# Side-chain substitutions in a minibinder against a Streptomyces SH3 domain-containing protein

The site on this SH3 domain-containing protein from Streptomyces poses a mixed chemical problem. It presents tyrosine, tryptophan and histidine rings alongside lysine and arginine, so a binder has to cover nonpolar surface while accommodating groups that otherwise interact with water. Here an 85-residue minibinder is varied step by step, with each variant built from and compared with the current lead, the best design up to that point. All structures and changes in binding are computational predictions, not laboratory measurements.

Target sequence: MSHKLARRAASVALSAGLLAGGSIALAAPASAVGSSACTSSKVYAHGHYANSAPARVANGQSLKFRAGPGKGYTAKGLLTPWTHFYATCSAKNYSWSYGKVTSGVHKGEWGWVYSWGTTLGLPG

Starting binder: QVELSREELMRIYNYLLKKGAEDADVPTPSVAAPVLRIGKRLDMSLEEIRRSAEERLAANDASLTPEVRASLEHVIEMVDRELAQ

Here is the predicted structure of the unmutated complex.
Amino acid sequence: MSHKLARRAASVALSAGLLAGGSIALAAPASAVGSSACTSSKVYAHGHYANSAPARVANGQSLKFRAGPGKGYTAKGLLTPWTHFYATCSAKNYSWSYGKVTSGVHKGEWGWVYSWGTTLGLPG
Amino acid sequence: QVELSREELMRIYNYLLKKGAEDADVPTPSVAAPVLRIGKRLDMSLEEIRRSAEERLAANDASLTPEVRASLEHVIEMVDRELAQ
Repeated sequence: MSHKLARRAASVALSAGLLAGGSIALAAPASAVGSSACTSSKVYAHGHYANSAPARVANGQSLKFRAGPGKGYTAKGLLTPWTHFYATCSAKNYSWSYGKVTSGVHKGEWGWVYSWGTTLGLPG
Repeated sequence: QVELSREELMRIYNYLLKKGAEDADVPTPSVAAPVLRIGKRLDMSLEEIRRSAEERLAANDASLTPEVRASLEHVIEMVDRELAQ
């Protein structure tokens, strides 16, 4: 195995691609989308439309806090059960809610959560 | 607040049965609670809600992933618990 980079970029120098965190350095930052991605100006709240609603992460599972409405968007963090969230609009048949985290380590951050993992979609 | 129309509730209900759990962004996905809640808003009996989950399971198409199947079984379990009360 020689430094003949011609072929084996797998050696140390070529590990440069991977050492440089190629995926991080070469990957585009994950898109973040705001309320413009909402397809409804309302949220589902206990069988009604509401212009906005307070909610909490439900059950014993953490919920990913995402940059956009779907599992294809980068997760910005995790919201543990009972983290407070204020939802202001929605997308994908009310299944994704856009809003502001109002408690915990992500307090003040805006982003997207799966509605049916919150009290928006469950009994309040 | 503005009431959701029956048509809008039906769209949400059908989405949840078809693939809601697959789109769920949690480690152990289940949509059983919202299925029961929306089904009741649609004036469905517990038996009708149970049957809709059974019919989705019986379709046995490629979209019936393990997550969707487990969630539909959870719907049936929750219905059966309510019927036993």

In the starting model, the binder's N-terminal strand pairs with the backbone of target Y49. Binder helices 1 and 2 both reach target W116, and the loop between them lies against target R66, K71, W96 and Y114. All substitutions are in the binder.

## 1. Y15Q and R37T

The variant carrying Y15Q in helix 1 and R37T in helix 2 performs on a par with the starting design in silico. Binder Y15 rests against target S95, whereas Q15 hydrogen-bonds to target N93 and the K92 backbone. The shorter T37 gives up most of the arginine's contact with target P123. The two changes may offset each other, or both may matter little. The starting design remains the current lead.

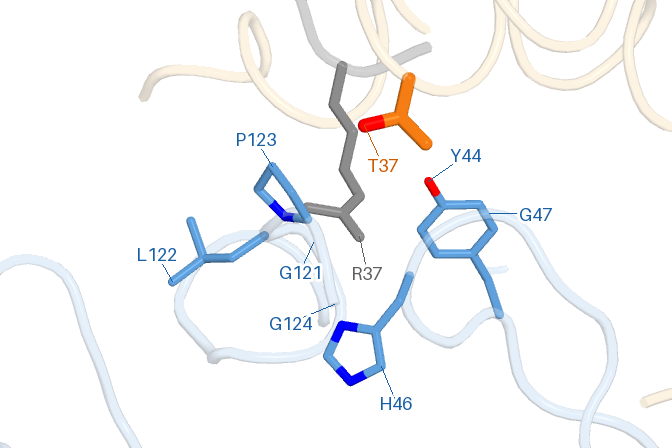
R37T near target Y44, G47 and P123, with the old side chain in gray, the new one in orange and target residues in blue. The close-ups each come from a single predicted structure, whose polar contacts are dashed; only those that persist from model to model count as bonds in the text.

## 2. Y15F

Y15F alone leaves predicted binding essentially unchanged and is not kept. Without its hydroxyl, the ring lies against target N93 instead of S95. In the binder loop, D23 gains a salt bridge to target K92 and a hydrogen bond to target W96, while G20 loses its backbone bond to target Y114. The hydroxyl appears dispensable.

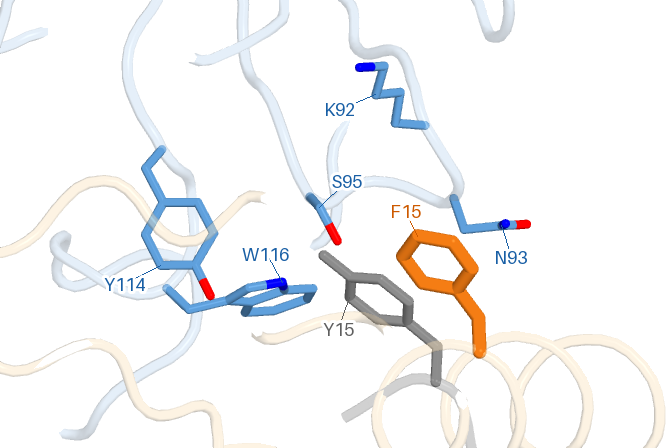
Y15F beside target K92, N93 and S95.

## 3. Q1D and L4H

With Q1D in the N-terminal strand and L4H just after it, the variant underperforms the current lead in silico and is dropped. In the lead, binder Q1 hydrogen-bonds to target H48, and binder L4 nestles among target Y44, G47, H48 and Y49. The variant cannot be placed reliably on the target, so its contacts are unknown. A polar histidine may suit the leucine's aromatic surroundings poorly, but Q1D could also be responsible.

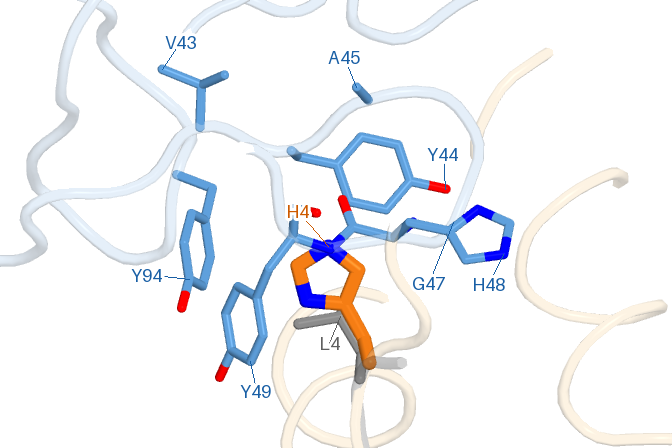
L4H superimposed on the earlier design's pose, with target Y44, G47, H48 and Y49.

## 4. R37E and R41Y

Combining R37E and R41Y in helix 2 gives a variant that outperforms the current lead in silico. Binder R37 leans on target P123, whereas E37 hydrogen-bonds to target Y44 and H46. Binder R41 bonds to the backbone of target G47, whereas Y41 bonds to that of H46 and lies against both residues. Binder D23 also gains a hydrogen bond and packing with target W96.

A carboxylate can accept hydrogen bonds from tyrosine and histidine, and an aromatic ring can cover exposed backbone, so either substitution could contribute. Both are carried forward.

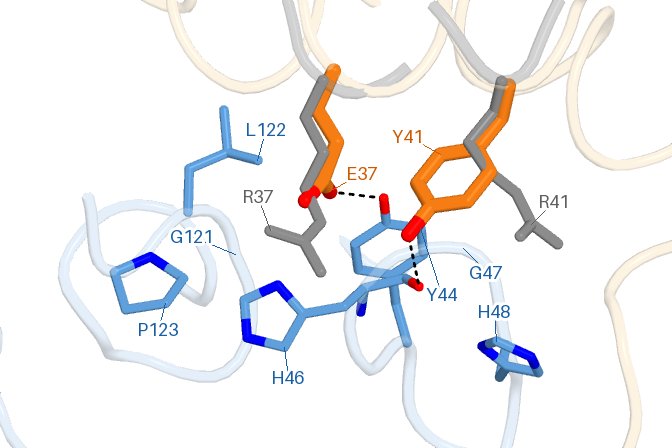
R37E and R41Y alongside target Y44, H46, G47 and P123.

## 5. E37R

The reversion E37R, with Y41 retained, underperforms in silico. The arginine returns to target P123, and the hydrogen bonds to target Y44 and H46 disappear. Binder D23 also loses contact with target W96, as does binder I38 with target Y44. This single change shows that glutamate is favored over arginine in this background, although it leaves the value of Y41 open. The current lead keeps E37.

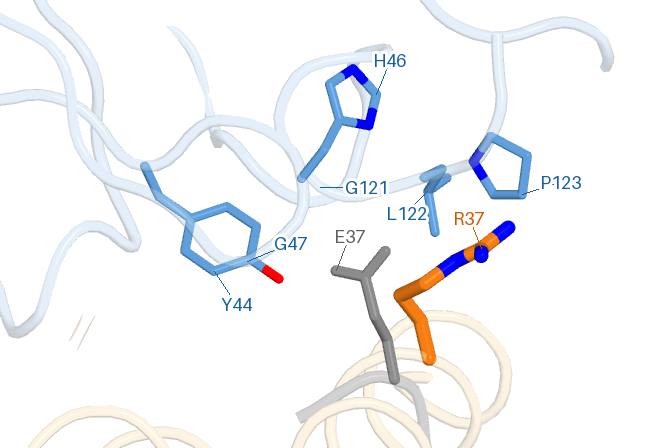
E37R with target Y44, H46 and P123.

## 6. V31I and E37D

Together, the helix 2 substitutions V31I and E37D underperform the current lead by a wide margin in silico. In the lead, binder V31 only grazes target Y114, while binder E37 bonds to target Y44 and H46. No dependable arrangement of the complex emerges for the variant. Aspartate may be too short to make the glutamate's bonds, or the larger isoleucine may crowd its surroundings. Neither is kept.

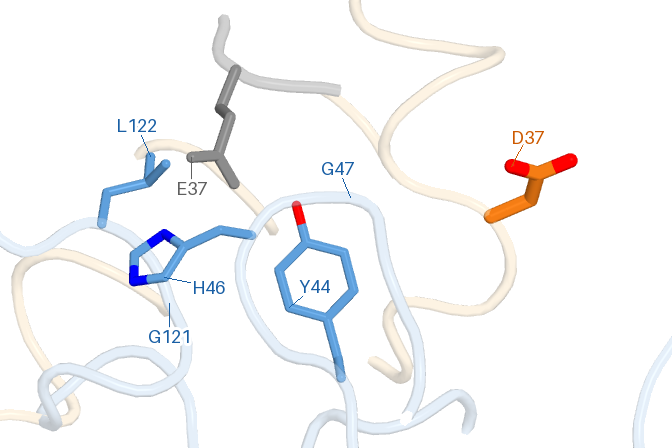
E37D overlaid on the earlier design's pose, near target Y44 and H46.

## 7. I12M and P34A

The pairing of I12M in helix 1 with P34A in helix 2 outperforms the current lead in silico. Binder I12 touches target Y94 and W116, and the longer, flexible M12 also reaches target Y44 and N93. Binder A34 preserves the proline's contact with target W116. Elsewhere, binder I38 gains contact with W116, binder V26 shifts from target Q61 to Y114, and binder D23 replaces E22 as a hydrogen-bond partner of target K71.

Methionine may fill the space between the aromatic rings better, and alanine may regularize the helix by restoring a backbone NH. Their effects are not separated, and both enter the current lead.

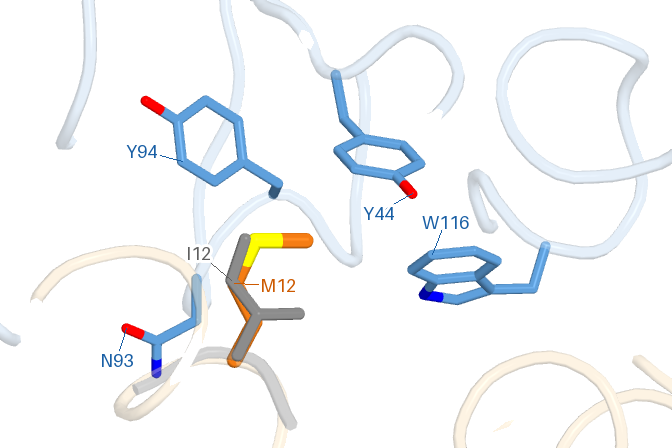
I12M among target Y44, N93, Y94 and W116.

## 8. Y15D and D25E

Y15D in helix 1 and D25E in the interhelical loop yield a variant that underperforms severely in silico and is discarded. Binder D15 scarcely reaches target N93, against which the tyrosine rests. Binder E25 keeps the salt bridge to target R66 and adds one to K64, but loses the aspartate's contact with target W96. Binder D23 also loses its links to target K71 and K92. The extra salt bridge evidently does not compensate for the combined disruption.

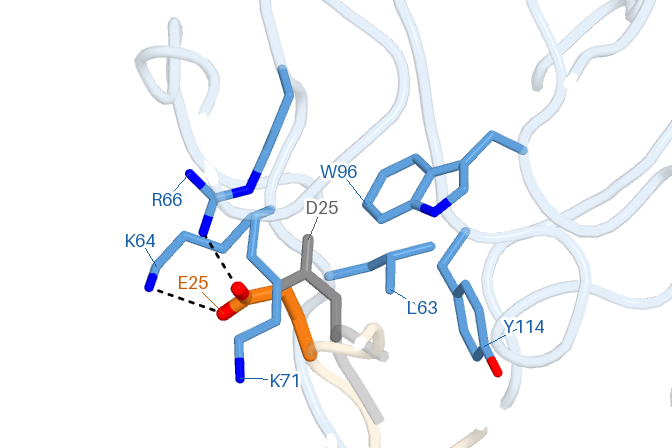
D25E beside target K64, R66 and W96.

## 9. D43G

D43G, in the loop after helix 2, is about level with the current lead in silico. Neither aspartate nor glycine makes a persistent contact with the target, consistent with a position outside the interface. The substitution is not adopted.

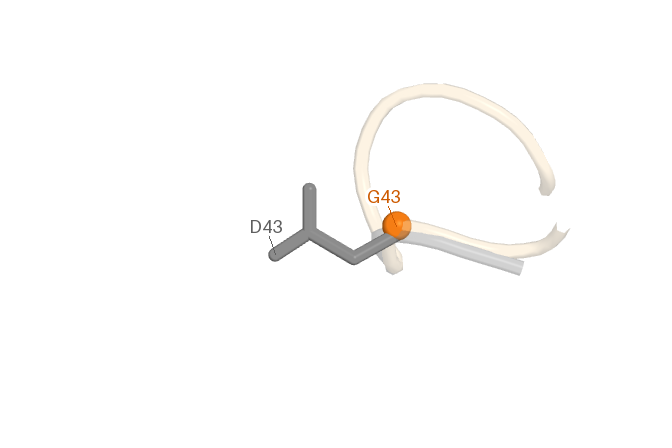
D43G, with no target residue close enough to be drawn.

## 10. D25E and V31E

When loop substitution D25E is paired with V31E in helix 2, the variant greatly underperforms in silico. Binder E25 again holds target R66 but loses W96. Binder E31 hydrogen-bonds to target Y114 and lies against Y114 and W116, while binder V26 and I38 lose their respective contacts with those rings.

Placing a charge against aromatic surface may cost more in lost hydration than the new bond repays. D25E is common to this variant and variant 8, which casts suspicion on it, but it is never tested alone. The current lead is unchanged.

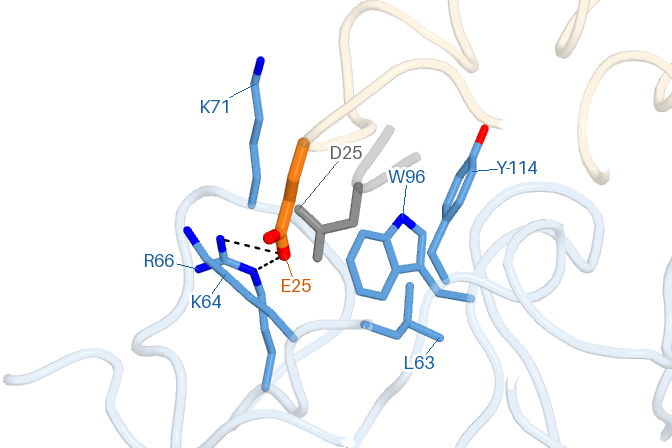
D25E with target K64, R66, W96 and Y114.

## 11. Y15F and L16G

The helix 1 pair Y15F and L16G falls far short of the current lead in silico and is set aside. In the lead, binder Y15 meets target N93 and binder L16 meets target W116; the variant has no reliable placement. Because Y15F is neutral in an earlier background, L16G is the likelier cause. Glycine removes the nonpolar side chain and also tends to destabilize helices.

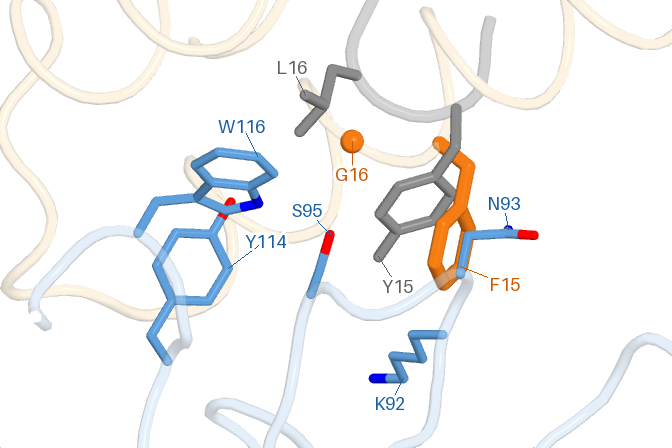
Y15F and L16G superimposed on the earlier design's pose, near target N93, S95 and W116.

## 12. A24G

The single loop substitution A24G underperforms heavily in silico. Binder A24 sits against target Y114, which glycine only brushes. Its neighbors loosen too: binder D23 loses its bond to the target K71 backbone, and binder D25 loses contact with target W96. The alanine methyl probably both supplies packing and restrains the loop, and the current lead retains it.

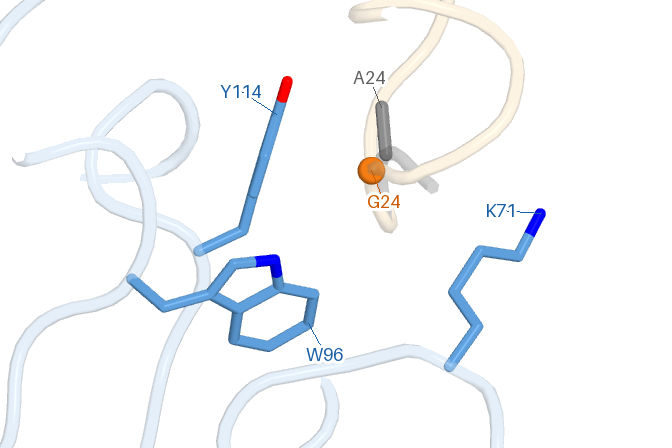
A24G next to target K71, W96 and Y114.

## 13. L16A and D23E

With L16A in helix 1 and D23E in the loop, predicted binding is far poorer than that of the current lead. Binder A16 no longer reaches target W116. Binder D23 engages the target K71 backbone, K92 and W96, whereas E23 has only glancing contact despite its identical charge. Either lost nonpolar bulk or a mismatch in carboxylate reach could explain the result, and neither substitution is kept.

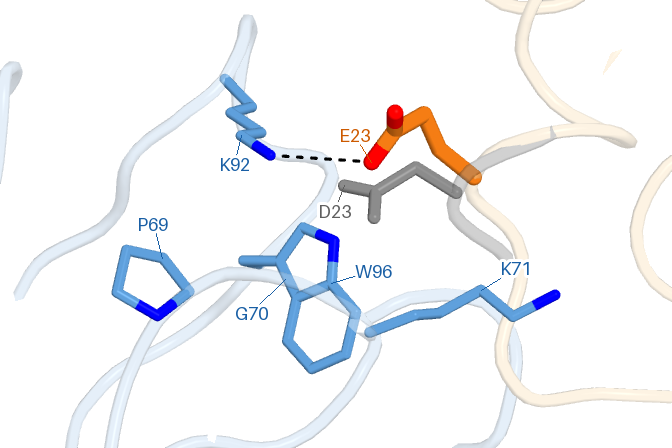
D23E near target K71, K92 and W96.

## 14. S30I

S30I, early in helix 2, outperforms the current lead in silico and is carried forward. The serine hardly meets target W116, whereas isoleucine fits against both W116 and L122 of the target. Binder I38 also regains target Y44. The added nonpolar coverage appears to outweigh the loss of packing between binder M12 and target W116, and of hydrogen bonds from binder G20 and E37 to target Y114 and H46, respectively.

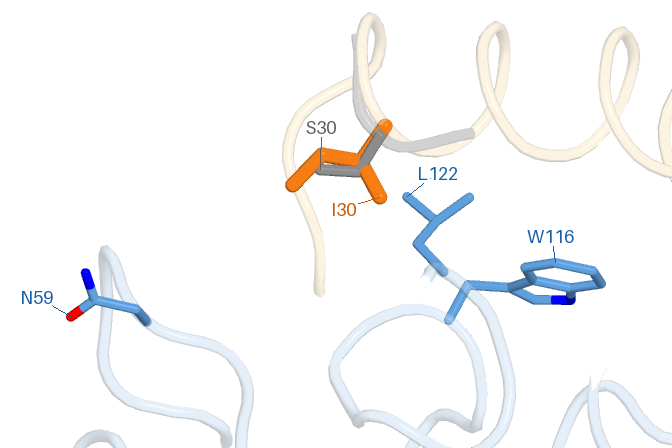
S30I beside target W116 and L122.

## 15. L16F

L16F in helix 1 roughly matches the current lead in silico. Phenylalanine maintains the leucine's contact with target W116 and adds S95. Binder Y15 gains a hydrogen bond to target S95, while binder I38 loses target Y44. The position seems to tolerate a larger hydrophobic side chain without benefiting from it, and leucine stays.

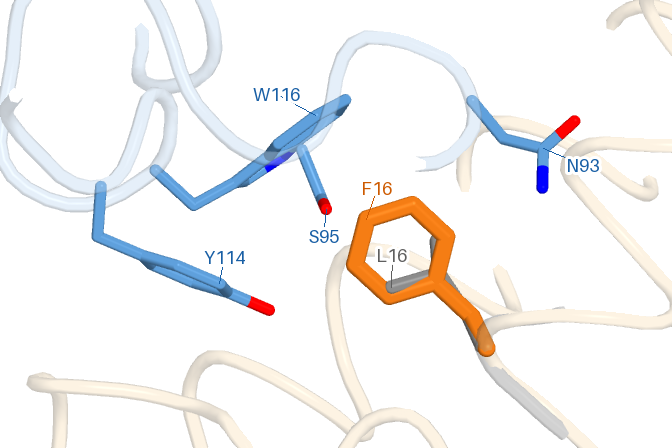
L16F with target S95 and W116.

## 16. E3V and E8A

A variant with E3V in the strand and E8A in helix 1 underperforms in silico and is not retained. Binder V3 lies against target H48 as the glutamate does, but A8 cannot make the hydrogen bond that joins binder E8 to target Y94. That loss is the more visible explanation, although an effect of E3V is not excluded.

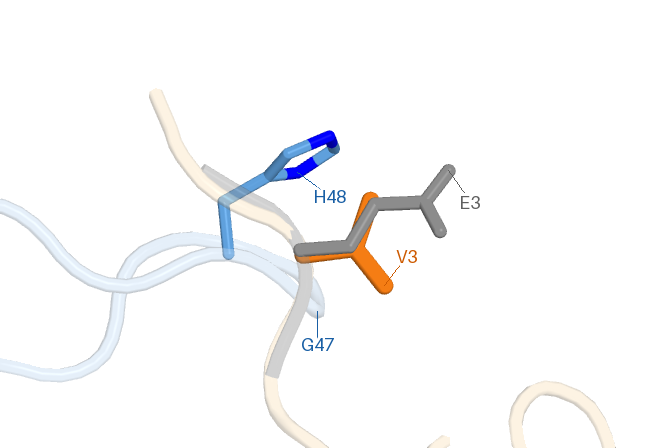
E3V beside target G47 and H48.

## The final design and what the target favors

The best design is variant 14, which carries I12M, S30I, P34A, R37E and R41Y. It far outperforms the starting binder in silico, and its interface is predicted with confidence.

Final binder: QVELSREELMRMYNYLLKKGAEDADVPTPIVAAAVLEIGKYLDMSLEEIRRSAEERLAANDASLTPEVRASLEHVIEMVDRELAQ

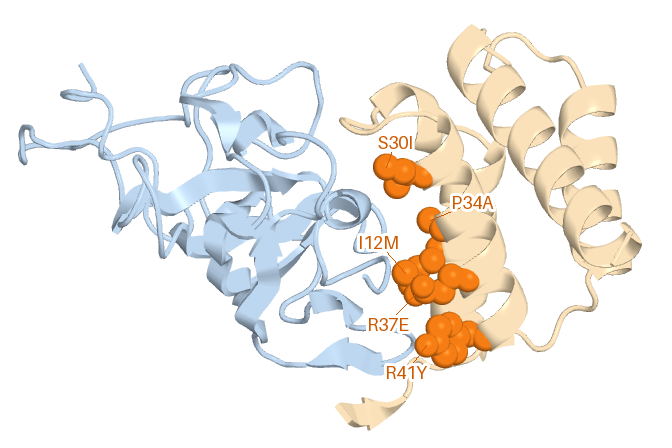
The whole final complex, with the target in pale blue, the binder in pale orange and side chains that differ from the start as orange spheres.

The predictions favor nonpolar coverage of target W116 and L122, with isoleucine at binder position 30 and leucine or phenylalanine at 16, supported by binder A34 and I38. Around target Y44 and Y94, the favored design has binder L4 and M12, with E37 and E8 supplying hydrogen bonds to the respective tyrosines. Binder V2 pairs with the target Y49 backbone, and binder Y41 covers target H46 and G47. The evidence for binder A24, I30 and E37 comes from single substitutions, whereas that for L4, E8, M12, A34 and Y41 comes only from pairs.

Against the target's basic patch, the predictions favor a compact binder loop, with D23 facing target K92, A24 on target Y114 and D25 facing target R66. They disfavor glycine at binder position 24 and arginine at 37. On the less certain evidence of paired substitutions, they also disfavor small residues at 16, acids at 15 or 31, and any change in the length of the acids at 23, 25 and 37. At this site, a carboxylate appears to need suitable reach as well as suitable charge.